Scientist: What kind of surface does the binder cover on this bacterial F5/8 type C domain-containing protein? Here are the sequences.

Target: MFIGTPQNMQVPRLEKPLGKPRPPFLAPAGTKNVALGKPVSGSDEEPIIGELEMITDGDKEAEEGSYVELGPFQQYVTIDLGAKHTIYALVFWHFHKQPRIYFDVIVQMADDADFTKNVRTLFNNDHDNSSGLGAGADLHYVETSEGKLIDARGVQARYVRLYSNGNNNNDLNHYIEVAVYGQPVK

Starting binder, an 87-residue minibinder: NLELLEKFYEKLKEAVREYFPEEMVEKLEYIFENAKNLKELFKEFQKFFKLLKEKYAKTKESKKEFEEFKKEVSKIISEFLEELRKQ

In silico complex, binder last:
């Protein structure tokens, strides 16, 4: 019932519902979820609920015990793909059992764990730069069971970092799963 | 709001006392006394909870108890943040 039909969502610059299932994303042959089973680190290394490893365990369901709850305010998670990959798409799920909008969602890729080399920002809906990571122009969106898809346009990177800064229900941060669709750079 | 913060402190203190030695309650007190704002306070909580896991969650039984502690803490944090939004 909550997926795709937000009734009390009143935020500016909000993505309109598509009104139908999202079309398949097409990627080159051999593309797979290269984040599956990969190490996850972050600003909160002992989540309030769950463990960081659950973010890349392949479980996309919003059932009890299937999500990670991080502390409040700005938090981030980092996935180490183990090697540089050509990345075509990301799909990530925050908590979506009820309609939610997460704030200051910023997705970055880089060549190093400290995010100092070849940093690319793929999504940023922090419109006033409260994050200090630069103001972005991407729309707010309501979480759904389809996940948020980002076209990564073949960016090559080893590390993927996702930021959020609470949601419209509380100041906490959640992840169910992050999938990174790509293939190794030869 | 000082009254909400003190109520939050008292609930969190009791949860820590239920599961850990008084030394850890004293560390929690220090964190509350020295944090300059809520963002800093919660950053120190993240470090503190990591310390508790590293120091006390060593056996299968103590890991289970640590998870129960985290569930109790989750409720306390959620209630505090909800009350704060009403102000």

Colleague: Mostly loops. One target loop carries acidic Asp44, Glu45, Glu46 and Glu51, another presents nonpolar Pro72 and Phe73, and a third runs from Asn168 to Leu172. The binder meets them with helices 3 and 4. All the structures and binding effects here are computed, not measured.

Scientist: What happens with Q46N+K50T in helix 3, plus R85H in helix 4?

Colleague: That mutant is predicted to bind far worse than the starting design. Binder Gln46 hydrogen-bonds to the target's Ser43 backbone and Gln75, Lys50 forms a salt bridge with target Glu45, and Arg85 rests against target Asn169 and Asn170. The shorter replacements may not reach those partners, but the mutant has no reliable placement to check.

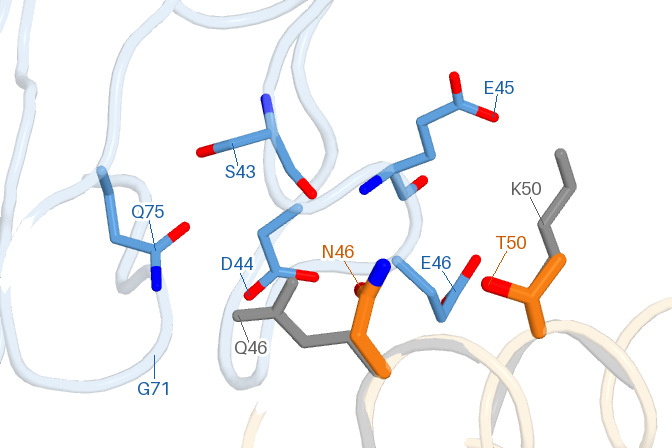
Q46N and K50T overlaid on the earlier pose near target Ser43, Glu45 and Gln75, with old side chains gray, new ones orange and target residues blue. These views use one predicted model apiece and draw its polar contacts as dashes; the text goes by what most predictions agree on, which may be fewer bonds.

Scientist: And K53H+L81S, in helices 3 and 4?

Colleague: They are expected to hurt badly, and leave the binding pose uncertain. Binder Lys53 pairs with target Glu46, while Leu81 lies against target Pro72 and Leu172. Histidine is mostly uncharged and serine offers little nonpolar surface, so either could be responsible.

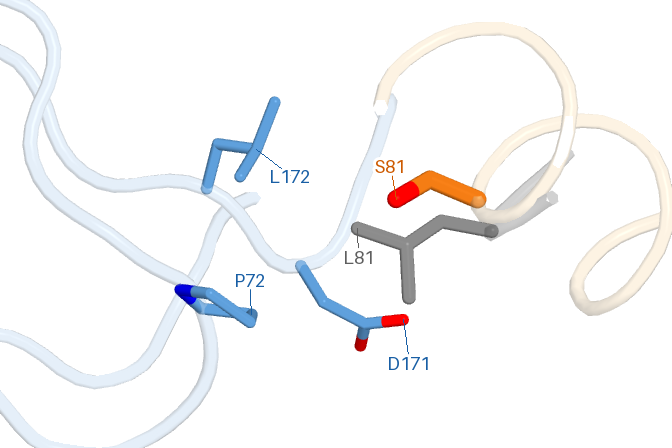
L81S overlaid on the earlier pose beside target Pro72, Asp171 and Leu172.

Scientist: How about L38S+K50R in helix 3, with R85Y?

Colleague: Predicted binding is much worse, with no dependable pose. Arginine keeps the charge that binder Lys50 offers target Glu45, whereas serine gives up the nonpolar bulk that Leu38 sets against target Phe73. That makes L38S a suspect, though the substitutions aren't separated.

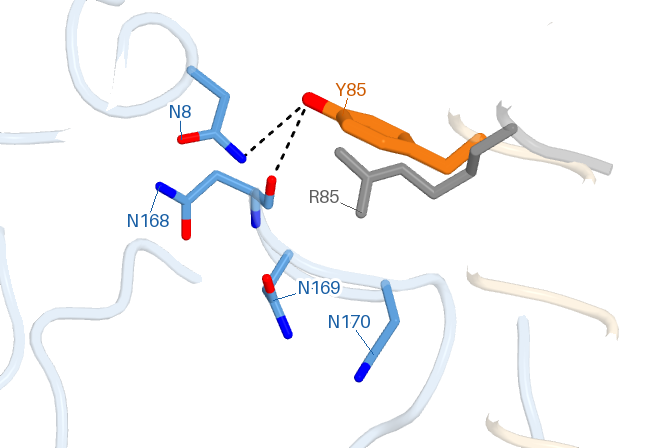
R85Y near target Asn168, Asn169 and Asn170.

Scientist: What about E6N in helix 1 and F66L in helix 4?

Colleague: The mutant is predicted to bind about as well as the start. Binder position 6 makes no lasting contact either way, and Leu66 drops the phenylalanine's contact with target Glu46. Binder Gln46 loses its hydrogen bonds and Lys39 leaves target Phe73, but Lys53 gains a salt bridge to target Glu51, which may compensate.

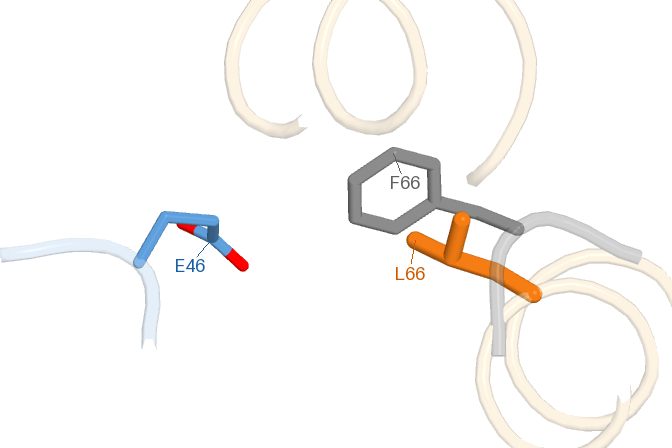
F66L beside target Glu46.

Scientist: What does L38I+S74L+R85M do?

Colleague: It is expected to hurt. Isoleucine changes the shape facing target Phe73, leucine at 74 in helix 4 cannot make serine's hydrogen bond to target Glu69, and methionine removes the charge beside target Asn169 and Asn170. Without a trustworthy pose, I can't say which matters.

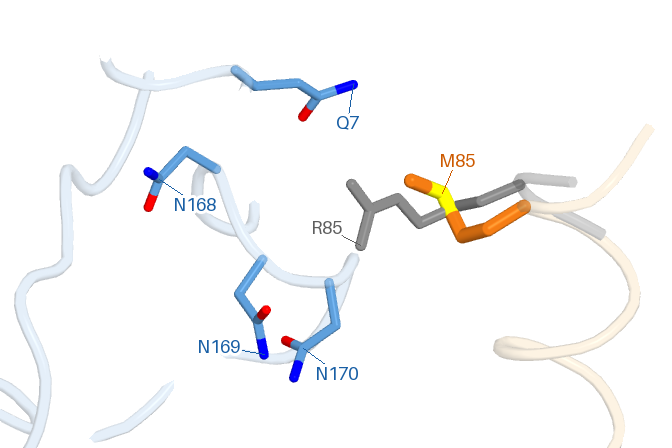
R85M near target Asn168, Asn169 and Asn170.

Scientist: And F66Y+L81Q, both in helix 4?

Colleague: Predicted binding hardly changes. Binder Tyr66 stays against target Glu46 and adds a hydrogen bond to it. Gln81 leaves target Pro72 but keeps Leu172 and bonds to the Asp171 backbone, so a polar side chain can fit there. Binder Gln46 loses its bond to target Ser43, and the gains and losses may cancel.

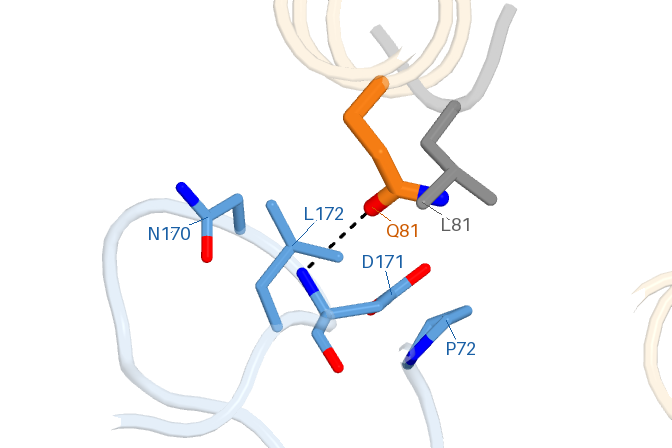
L81Q among target Pro72, Asp171 and Leu172.

Scientist: Suppose we take F66W+R85Y instead?

Colleague: That pair is expected to neither help nor hurt, so we stay with the starting design. Binder Trp66 both touches and hydrogen-bonds to target Glu46, while Tyr85 only grazes target Asn169. Since R85Y is tolerated here, L38S or K50R more likely explains the earlier drop.

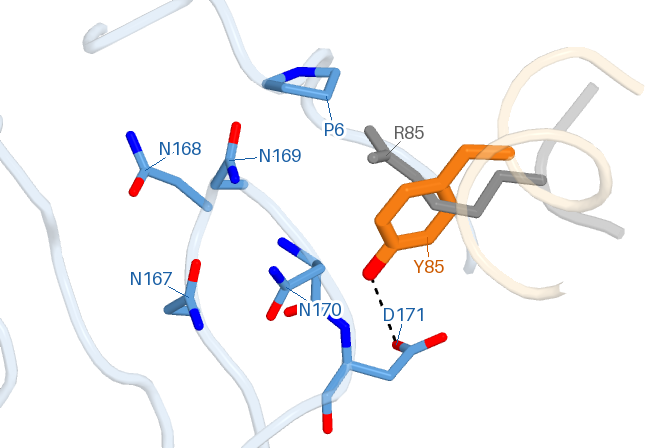
R85Y beside target Asn169, Asn170 and Asp171.

Scientist: How does L38M+L81K fare?

Colleague: It is predicted to bind far worse and finds no convincing pose. Methionine puts a more flexible chain by target Phe73, and lysine brings a charge to target Pro72 and Leu172. Glutamine's tolerance at binder position 81 suggests that polarity alone isn't the problem.

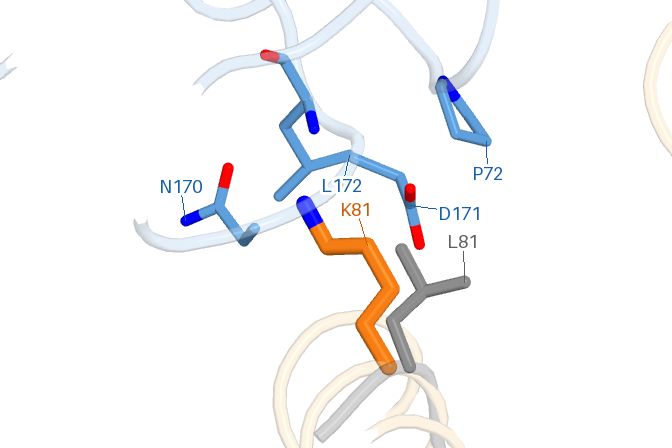
L81K overlaid on the earlier pose near target Pro72, Asp171 and Leu172.

Scientist: What about F49I in helix 3, with K70E+R85Y in helix 4?

Colleague: Expect that to hurt severely; the modelled placement becomes unreliable. Binder Phe49 only brushes target Glu46, but Lys70 forms a salt bridge with it, bonds to the Pro47 backbone and leans on Ile48. Putting glutamate against this acidic loop is the likeliest cause, though it isn't tested alone.

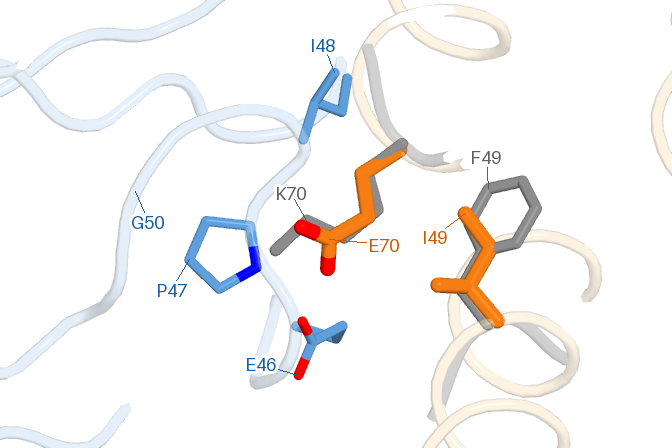
K70E and F49I overlaid on the earlier pose near target Glu46, Pro47 and Ile48.

Scientist: And K39V in helix 3, with K86A near the end of helix 4?

Colleague: This mutant is predicted to bind better and becomes the working design. Binder Val39 touches target Phe73, as the lysine does, and a compact nonpolar group may suit that ring better. Position 86 makes no stable contact in either form, while binder Lys50 now also rests against target Glu45. Neither substitution can take sole credit.

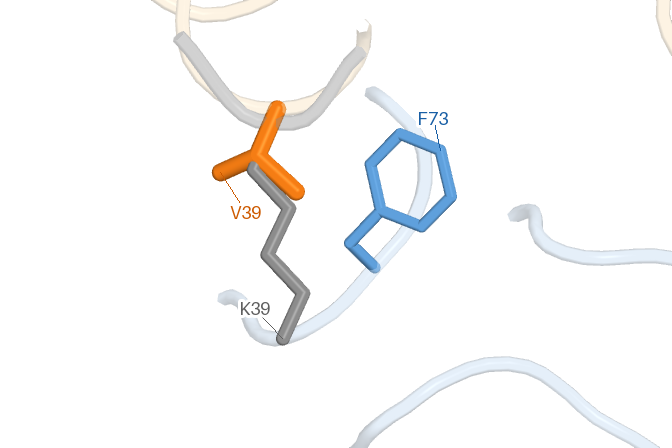
K39V beside target Phe73.

Scientist: On that background, what do F8L in helix 1 and L84R in helix 4 do?

Colleague: They are expected to help, and both join the working design. Neither old side chain holds a contact with the target, nor does Leu8. Binder Arg84, however, reaches target Asp171 to form a salt bridge, and Leu81 now touches that aspartate too. The new charge pair is a plausible reason, although F8L may contribute.

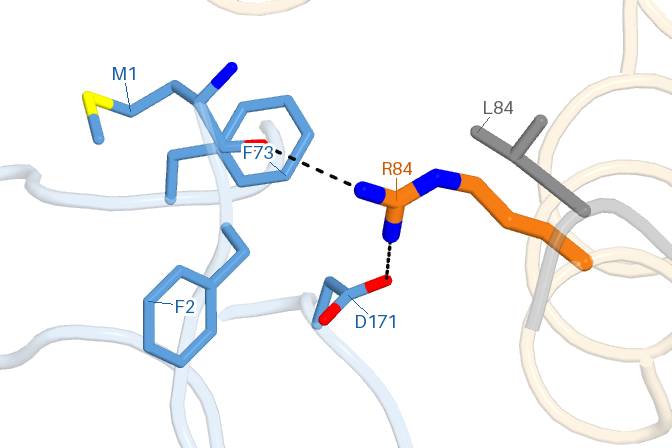
L84R with target Asp171 and Phe73.

Scientist: What happens with V39L+K70L?

Colleague: Binding is predicted to be far worse than for the working design, with no clear pose. Leucine at 70 can supply neither lysine's salt bridge to target Glu46 nor its hydrogen bonds to the Pro47 and Gly50 backbone. The larger residue at binder position 39 could also fit differently against target Phe73.

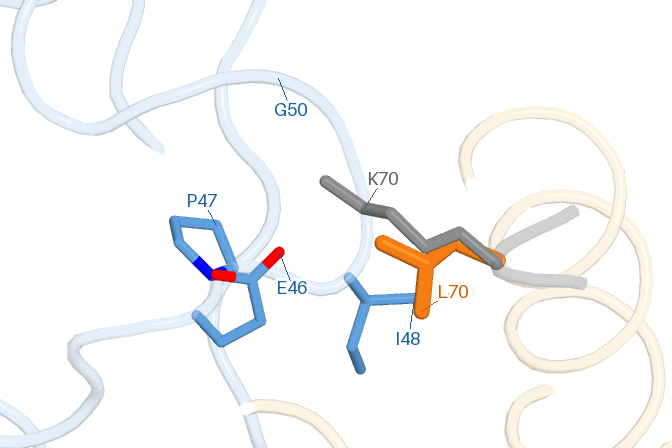
K70L near target Glu46, Pro47, Ile48 and Gly50.

Scientist: How about N1S at the amino terminus, L5I in helix 1 and F49L in helix 3?

Colleague: Together they are predicted to bind better, so all three enter the working design. Binder positions 1 and 5 have no persistent target contact before or after. Leu49 lies against target Glu46, as Phe49 does in the preceding design, and binder Lys70 now presses against that glutamate too. Such a modest change in contacts doesn't really explain the gain.

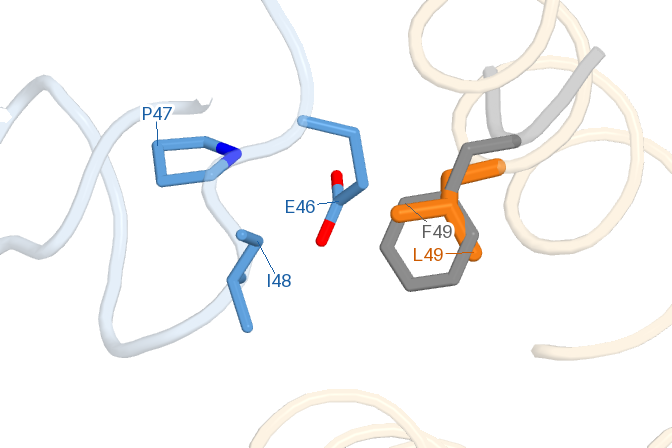
F49L beside target Glu46, Pro47 and Ile48.

Scientist: And K71P+S74T, both in helix 4?

Colleague: Those are expected to hurt. Binder Thr74 trades serine's hydrogen bond with target Glu69 for one to the Ile48 backbone, and touches target Ile49. Position 71 has no regular target contact either way, but proline lacks the backbone NH that a helix relies on. The cost could come from a strained helix or the changed partner.

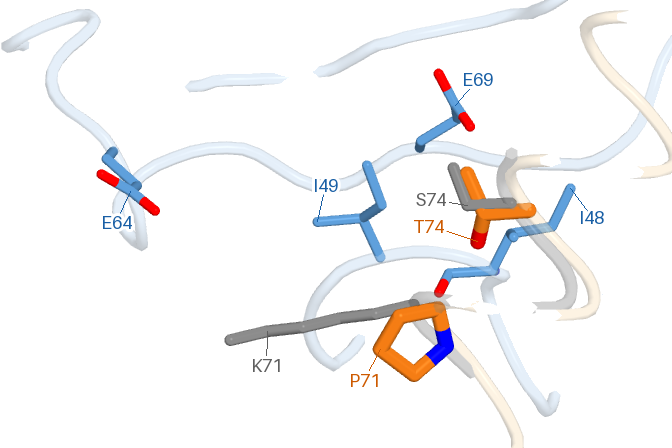
S74T and K71P with target Ile48, Ile49 and Glu69.

Scientist: What about F42L in helix 3, with L81Y?

Colleague: That mutant is predicted to bind much worse. Binder Leu42 still meets target Pro72 and Phe73, with a smaller side chain. Tyr81 hydrogen-bonds to target Asp171 and touches Asn170, but leaves Pro72. Elsewhere, binder Leu38 loses target Phe73, Leu49 loses target Glu46, and Gln46 switches its bond from target Ser43 to Asp44. Poorer coverage of the nonpolar patch may outweigh the new bonds.

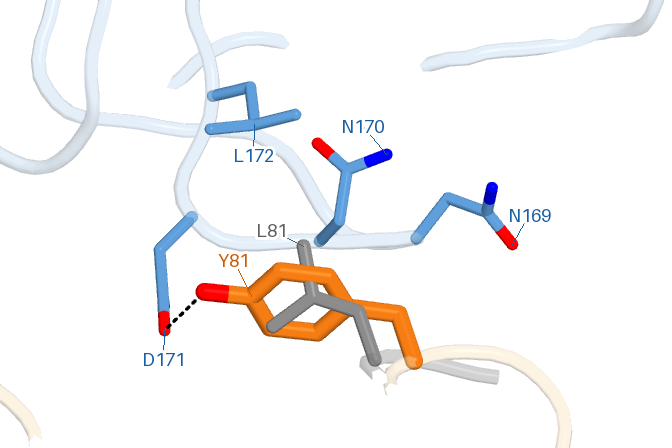
L81Y near target Asn170, Asp171 and Leu172, with the old binder overlaid on the new pose.

Scientist: What if it's F42Y, with I77L in helix 4?

Colleague: Predicted binding is worse. Binder Tyr42 hydrogen-bonds to target Asp44 and the Gly71 backbone and keeps Pro72, but gives up Phe73. Leu77 settles against target Ile48, which the isoleucine only skims. Binder Gln46 loses its bonds to target Ser43 and Gln75. Perhaps the hydroxyl draws the ring away from target Phe73, although I77L may play a part.

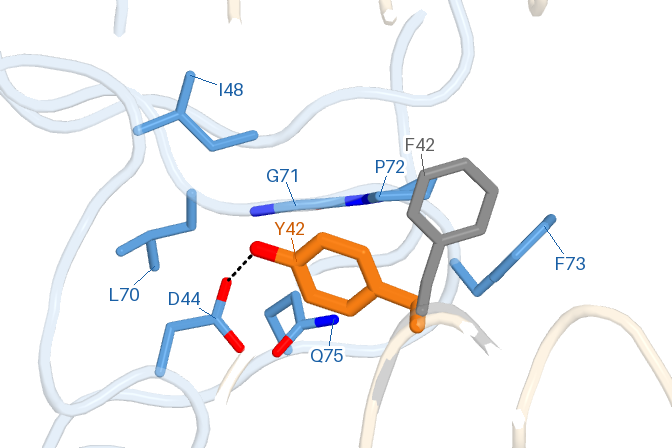
F42Y among target Asp44, Gly71, Pro72 and Phe73.

Scientist: And F42W+K70R?

Colleague: They are expected to hurt a great deal. Binder Trp42 also bonds to target Asp44 and leaves Phe73. Arg70 keeps the backbone hydrogen bonds but moves its salt bridge from target Glu46 to Glu51. Binder Gln46 again loses its bonds, and Leu49 loses target Glu46. Keeping aromatic character and positive charge seems insufficient when the partners change.

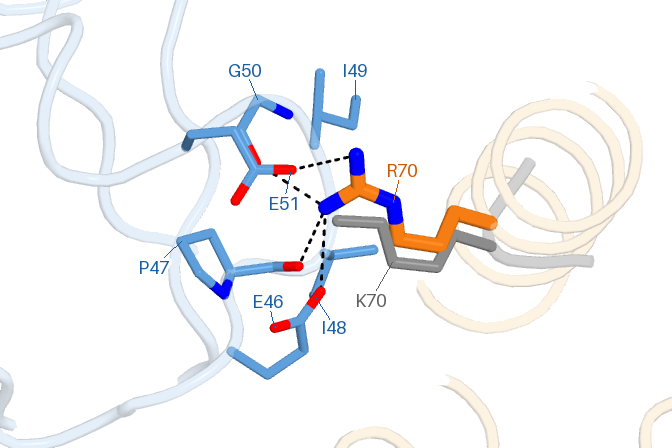
K70R beside target Glu46, Pro47, Gly50 and Glu51.

Scientist: So which design comes out best?

Colleague: The one carrying N1S+L5I+F8L+K39V+F49L+L84R+K86A. It is predicted to bind far better than the start, with a confidently modelled interface in which binder Arg85 joins Arg84 in pairing with target Asp171.

Its sequence is: SLELIEKLYEKLKEAVREYFPEEMVEKLEYIFENAKNLVELFKEFQKFLKLLKEKYAKTKESKKEFEEFKKEVSKIISEFLEERRAQ

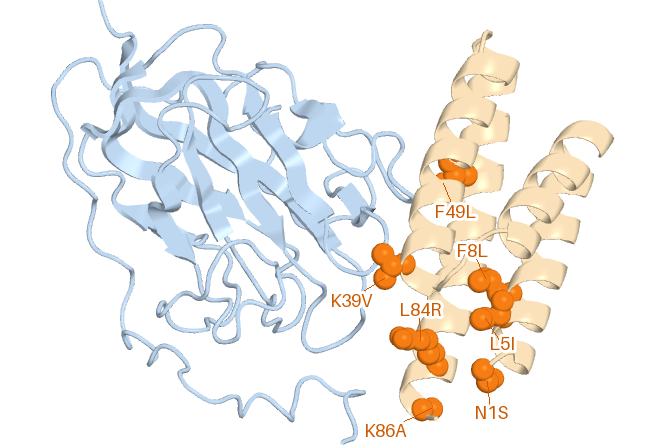
The whole final complex, with the target pale blue, the binder pale orange and side chains that differ from the start as orange spheres.

Scientist: What does this target want from a binder?

Colleague: The predictions favor nonpolar cover for target Pro72 and Phe73, supplied by binder Leu38, Val39, Phe42 and Leu81. Around target Glu45 and Glu46 they favor lysines at binder positions 50, 53 and 70, with Leu49 alongside, and for target Asp171, arginine at 84. Binder Gln46 and Ser74 provide hydrogen bonds to the target's Gln75 and Glu69. Binder positions 66 and 85 appear more forgiving.

They argue against replacing binder Leu38, Phe42 or Lys70, even with similar residues, against proline within helix 4, and against buying new hydrogen bonds at the expense of contact with target Phe73. Every mutant combines substitutions, so each single-position preference remains an inference.